# Designing a minibinder against a Pseudomonas DUF5082 domain-containing protein

Target sequence: MESYKKYQAAKLEAKRAREWLENKEKVDSQNNKPYTLNSVKVSAQYCGQSYAGATNYHDSPEAFNAAMAEVIRRDFESLAEKALAILSKKESEALIACKDDLAAVQAEIAEAESAA

Starting binder sequence: SDSFEIAKELLEKSLENLERIYEFLKRPKVSLKRIERFQEQVEEIKQLVEDFLESPEIKKKFPKLGKEIEELIEKTKKKIEEKIEEVEKEEKQ

All structures and binding outcomes here were predicted by computation, and none was measured in an assay.

## Helix 2 and its neighbours

Round 1 introduced Q41K/T76L into the binder. Q41, on helix 2, lay against target V105 and hydrogen-bonded to E108, while T76, on helix 4, had no lasting contact with the target. According to the structural model, binding was about unchanged, so the start remained the working design. K41 kept the V105 contact but lost the hydrogen bond, a loss that new contacts elsewhere may have offset.

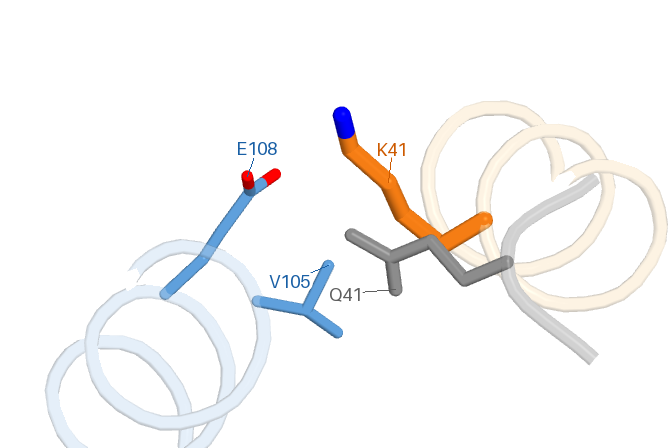
Q41K is shown beside target V105 and E108, with the old side chain gray, the new one orange and target residues blue. Dashes in these pictures mark polar contacts in a single prediction; some don't hold up in repeat predictions, and the text doesn't count them.

Round 2 tried E16S/Q41M, replacing the same glutamine along with E16, a helix 1 residue hydrogen-bonded to target Q106. Predicted binding moved in neither direction, and the pair was dropped. S16 lost contact, while M41 rested against target V105 and E108. Neither original hydrogen bond seemed essential.

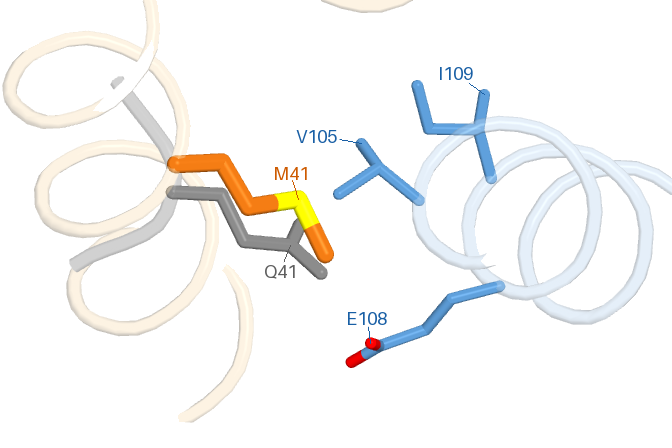
Q41M is shown with target V105, E108 and I109.

Round 3 made E44F on helix 2, where the glutamate had touched target M1 and hydrogen-bonded to its backbone. Incorporating it boosted predicted affinity, and it joined the working design. F44 reached target M1, Y4, D101 and L102. The ring probably buried nonpolar surface between these residues, which was worth more than the lost hydrogen bond.

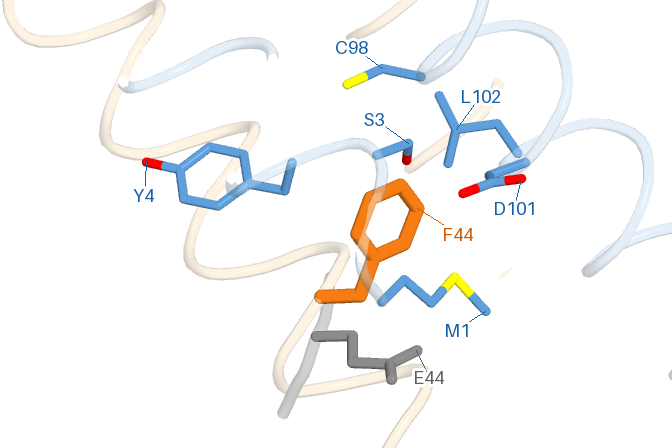
E44F is shown among target M1, Y4, D101 and L102.

Round 4 tested I45W next door, where the isoleucine only grazed target L102. This variant was predicted to bind far worse and was discarded. It could not be placed reliably on the target, so no contacts explained the result. Tryptophan may simply have been too bulky there.

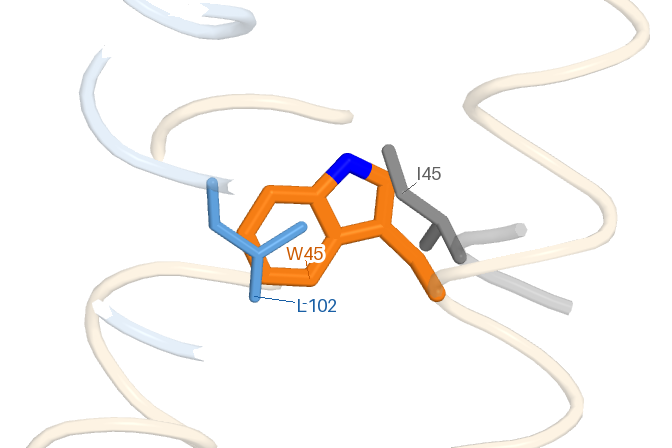
I45W is shown near target L102.

## Charged and nonpolar contacts across both helices

Round 5 combined L10K/R27D/R37W/F52K. L10, on helix 1, touched target L95, K99 and L102, and loop residue R27 brushed A112 and E113. On helix 2, R37 formed a salt bridge with target E108, and F52 met Y7 and L95. Against the working design, the set lost heavily on predicted binding and was rejected. No reliable complex emerged. Putting lysines against nonpolar surface was a plausible cause, though no mutation was isolated.

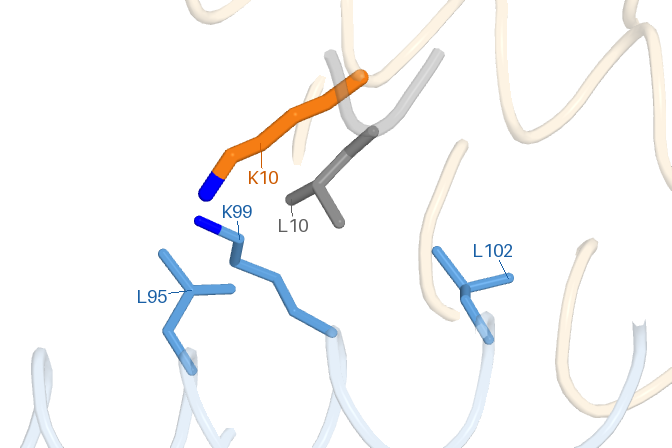
L10K is shown with target L95, K99 and L102, the variant overlaid on the earlier design's pose.

Round 6 paired K13R/F44R. K13, on helix 1, touched target L102 and hydrogen-bonded to Q106, while F44 held its contacts from round 3. The model indicated decreased binding, and neither mutation was kept. R13 retained only target L102, and R44 only M1. Losing the ring's packing likely mattered, although hydrogen bonds to target Q106 and a salt bridge to E108 also disappeared.

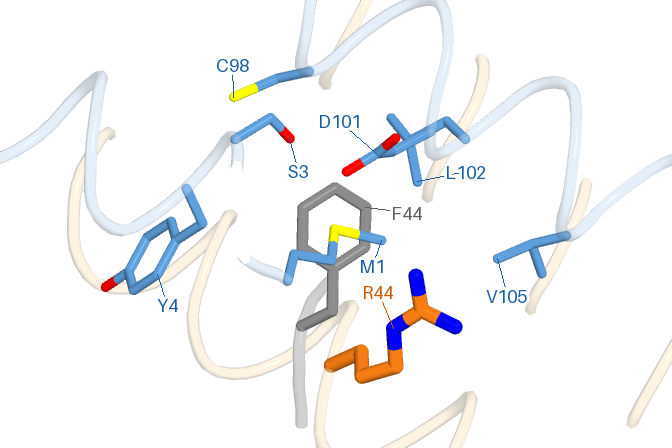
F44R is shown among target M1, Y4, D101 and L102.

Round 7 tried R20W/R27Y. R20, on helix 1, lay against target I109 and formed a salt bridge with E113, while R27 sat at the fringe. Predicted binding went down, and the working design stood. W20 spread over target Q106, I109 and A110 without the salt bridge, and Y27 skimmed E113. Binder N17 lost its contact with target I109, perhaps through crowding by the tryptophan.

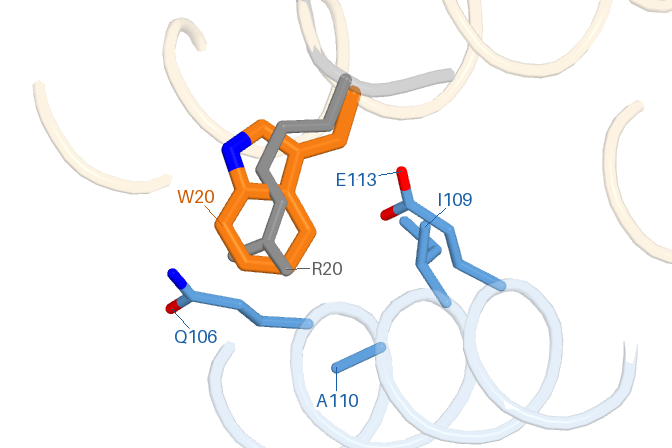
R20W is shown with target Q106, I109, A110 and E113.

## Around target K11, L95 and L102

Round 8 made R20G/D51Q, changing the same arginine and a helix 2 aspartate. D51 touched target Y4 and held K11 through a salt bridge and a backbone hydrogen bond. Incorporating the pair raised predicted affinity, and both were carried forward. G20 hardly reached target I109, while Q51 lay against Y7 and Q8 and hydrogen-bonded to K11. That fit may have helped, but several contacts were lost, and neither mutation could be credited alone.

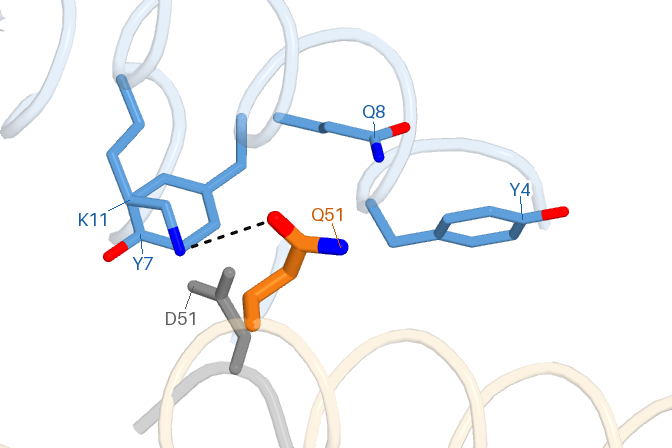
D51Q is shown with target Y4, Y7, Q8 and K11.

Round 9 combined D2I/I6A/Q51D/F52V. D2, in the N-terminal loop, had no stable contact, and I6, on helix 1, grazed target L95. Q51 held the contacts just described, and F52 met target Y7 and L95. This variant was predicted to bind better and became the working design.

I2 now covered target S92, L95 and I96, A6 touched I96, and V52 kept L95. The restored D51 hydrogen-bonded to target Y4, touched Y7 and paired with K11, while binder S1 gained a backbone hydrogen bond to target S92. A nonpolar residue at position 2 plausibly anchored the N-terminus, though its share of the gain was not isolated.

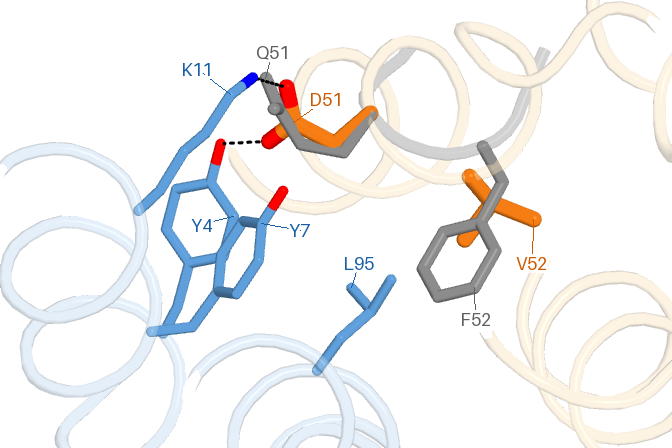
Q51D/F52V is shown with target Y4, Y7, K11 and L95, the old binder overlaid on the new pose.

Round 10 tested I45T, at the isoleucine that skimmed target L102. It likely tied with the working design on predicted binding and was not adopted. T45 made the same marginal contact. Taken with round 4, this suggested that size mattered more than polarity here.

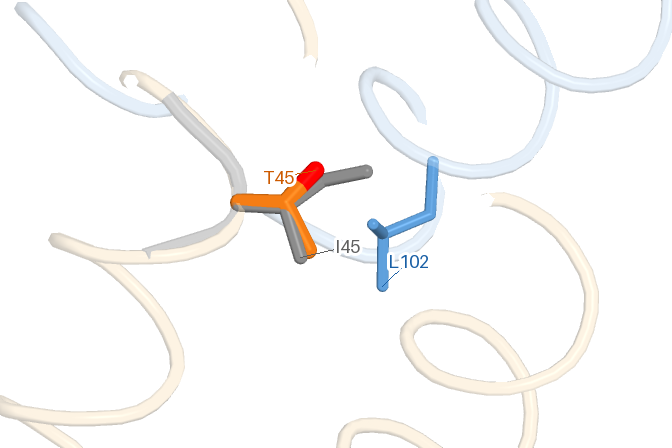
I45T is shown near target L102.

## The polar border of the interface

Round 11 introduced N17E/R34G/F44I/E54F. N17, on helix 1, hydrogen-bonded to the backbone of target L102 and touched V105 and Q106. On helix 2, R34 met target A112, F44 now reached V105 besides its earlier partners, and E54 formed a salt bridge with K11. According to the model, binding decreased, so the set was dropped.

The binder shifted on the target. E17 lacked the backbone hydrogen bond, G34 only brushed target E113, I44 touched just M1, and F54 had no steady partner. Any of these losses could have contributed.

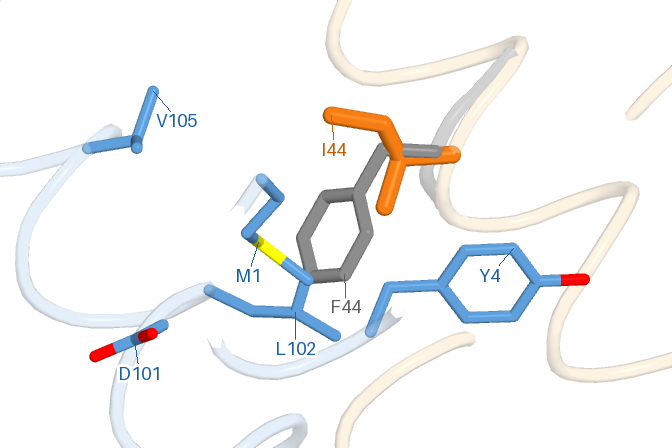
F44I is shown among target M1, Y4, D101, L102 and V105.

Round 12 paired F38L/E54D on helix 2, where F38 grazed target I109 and E54 paired with K11. Predicted binding showed no clear movement, and the working design stayed. Neither new residue held a steady contact. Aspartate was probably too short to sustain the salt bridge, which appeared dispensable.

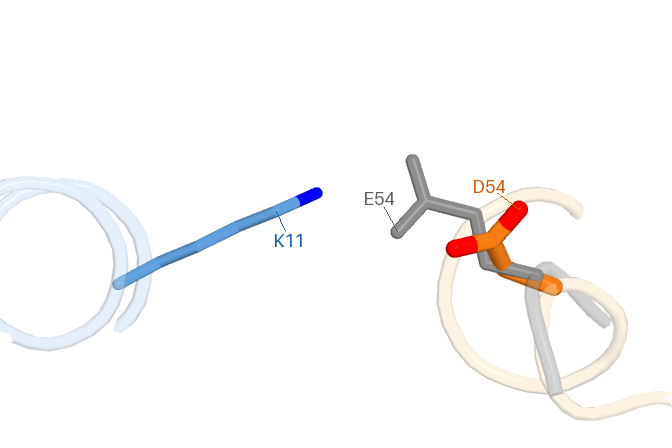
E54D is shown near target K11.

Round 13 tried I2Y/G20W/Q41D/D51A. I2 covered the patch around target L95, G20 lay near I109, Q41 touched M1 and V105 and hydrogen-bonded to E108, and D51 engaged Y4, Y7 and K11. Incorporating the set reduced predicted affinity, and it was discarded. Y2 kept the same partners and W20 met target I109, but D41 sat close to the negative E108, and A51 retained only Y7. Charge repulsion and the lost polar bonds were likely causes.

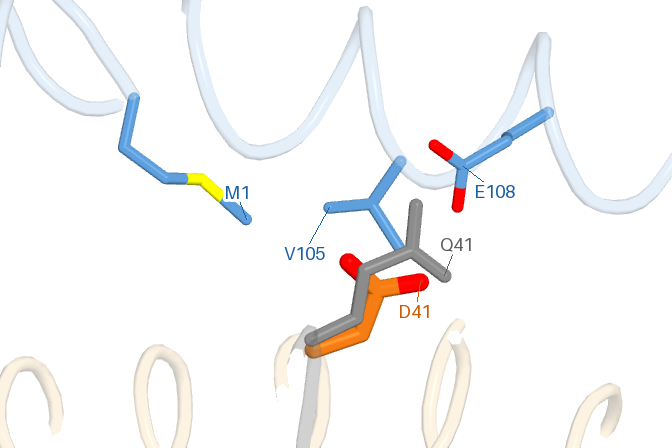
Q41D is shown with target M1, V105 and E108.

Round 14 made N17Y/R37K, replacing the asparagine bonded to the backbone of target L102 and the arginine paired with E108. The variant was expected to bind about the same and was not kept. Y17 lay against target L102 and Q106, and K37 touched E108 without a salt bridge. Packing may have compensated for the missing polar bonds.

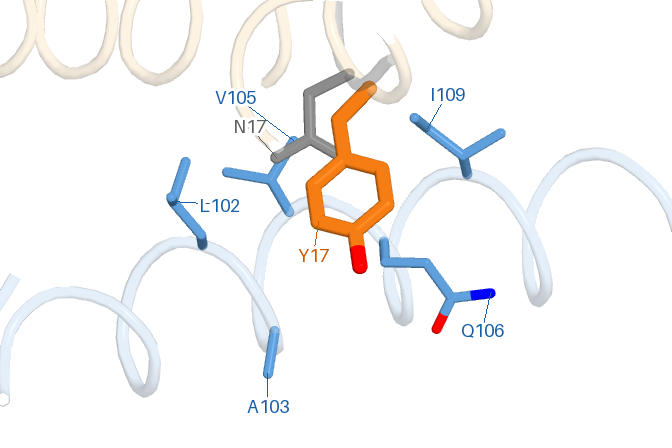
N17Y is shown with target L102, V105, Q106 and I109.

## Packing around target Y4 and L102

Round 15 combined L10F/R37H/D51W/E54D. L10 touched target L95 and K99, R37 paired with E108, and both D51 and E54 paired with K11. Against the working design, the set lost by a wide margin on predicted binding and was rejected.

F10 added target C98 and L102, and H37 hydrogen-bonded to E108. W51 lay against target Y7, Q8 and L12, but both salt bridges to K11 vanished, and the binder's N-terminus let go of S92 and I96. The larger rings may have disturbed the overall fit despite making new contacts.

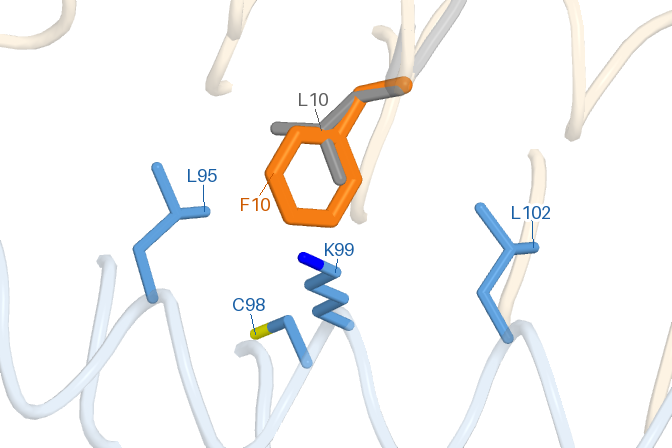
L10F is shown with target L95, C98, K99 and L102, the old binder overlaid on the new pose.

Round 16 tested S14T/R27K/F44Y/Q47Y. S14, on helix 1, grazed target L102, and R27 brushed A112, E113 and A116. F44 occupied its usual site, and nearby Q47 touched target Y4. Modelled binding decreased, and the set was dropped.

T14 met target L102 and K27 met A116, while Y47 scarcely reached Y4. Y44 hydrogen-bonded to target D101 but left L102 and V105, so its hydroxyl may have drawn the ring off nonpolar surface. The binder's N-terminal contacts also rearranged.

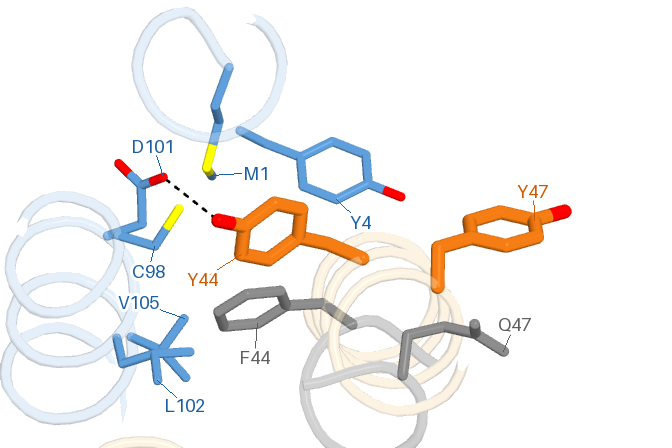
F44Y/Q47Y is shown among target M1, Y4, D101, L102 and V105.

Round 17 introduced I2L/R27K/F44E/D51A. I2 lay on target S92, L95 and I96, R27 near A116, F44 among M1, Y4, D101, L102 and V105, and D51 against Y4, Y7 and K11. Predicted binding fell steeply, and the working design stood. L2 moved to target Y7 and L95, K27 touched A116, E44 held only M1, and A51 only Y4. Reversing the favourable mutation of round 3 probably explained part of the drop.

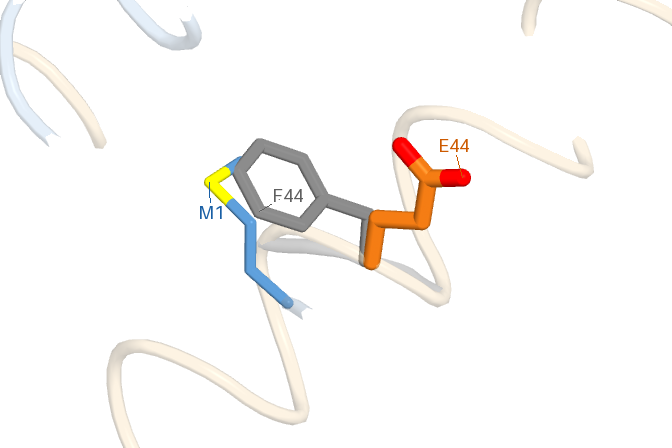
F44E is shown near target M1, the old binder overlaid on the new pose.

## Helix 1 beside target L102 and Q106

Round 18 made N17T alone, at the residue that touched target V105 and Q106 and bonded to the L102 backbone. Incorporating it did not appreciably alter predicted affinity, and N17 stayed. T17 kept both packing partners and hydrogen-bonded to target Q106 instead, suggesting that the backbone bond was replaceable.

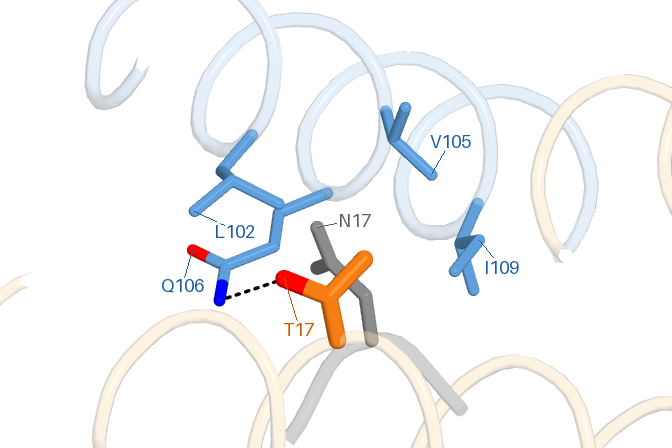
N17T is shown with target L102, V105, Q106 and I109.

Round 19 tried E9K/K13R/S14T/I45V. E9 brushed target K99, while K13 rested on L102, which S14 and I45 only skimmed. This variant was predicted to bind about equally and was not adopted. K9 had no steady contact, R13 and T14 touched target L102, and V45 stayed marginal. The mutations were probably too peripheral or conservative to matter.

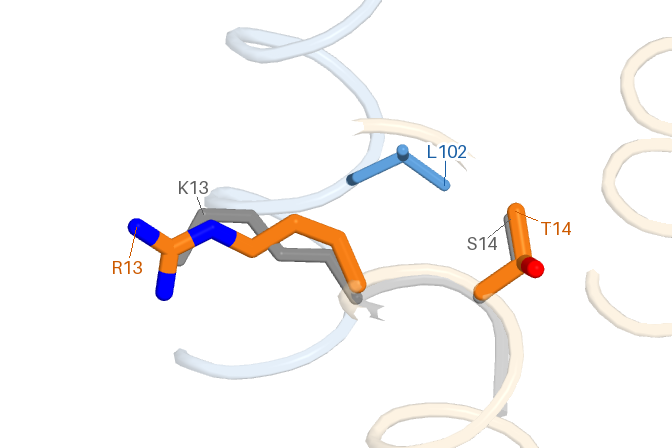
K13R/S14T is shown near target L102.

## The whole interface

The best design came from round 9 and was predicted to bind far better than the start, with a confidently modelled interface. It carried D2I/I6A/R20G/E44F/F52V, position 51 having returned to aspartate.

Final binder sequence: SISFEAAKELLEKSLENLEGIYEFLKRPKVSLKRIERFQEQVEFIKQLVEDVLESPEIKKKFPKLGKEIEELIEKTKKKIEEKIEEVEKEEKQ

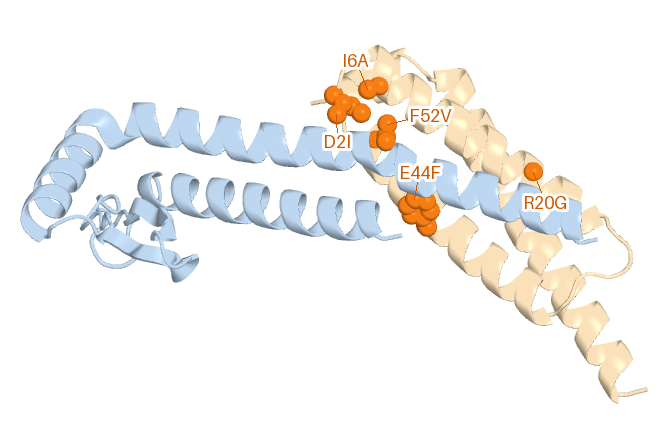
The final complex is shown with the target pale blue, the binder pale orange and the side chains that differ from the start as orange spheres.

The predictions most clearly favoured phenylalanine at binder position 44, spanning target M1, Y4, D101, L102 and V105. It was the only mutation to improve predicted binding by itself, and every set that replaced it fared worse. Beside it, the unvaried L48 touched target Y4, C98 and L102. The preferred design also covered the patch around target L95 and I96 with the aliphatic side chains I2, A6, L10 and V52.

At binder position 51, the predictions favoured aspartate or glutamine, both able to bond with target K11. Positions 17, 37, 41 and 54 made polar contacts but tolerated some substitutions, and position 20 needed no salt bridge.

The predictions argued directly against a residue as bulky as tryptophan at binder position 45. With less certainty, because the mutations came in groups, they disfavoured lysine at 10 or 52, large rings at 10, 20 or 51, alanine at 51, and a negative charge at 41 beside target E108.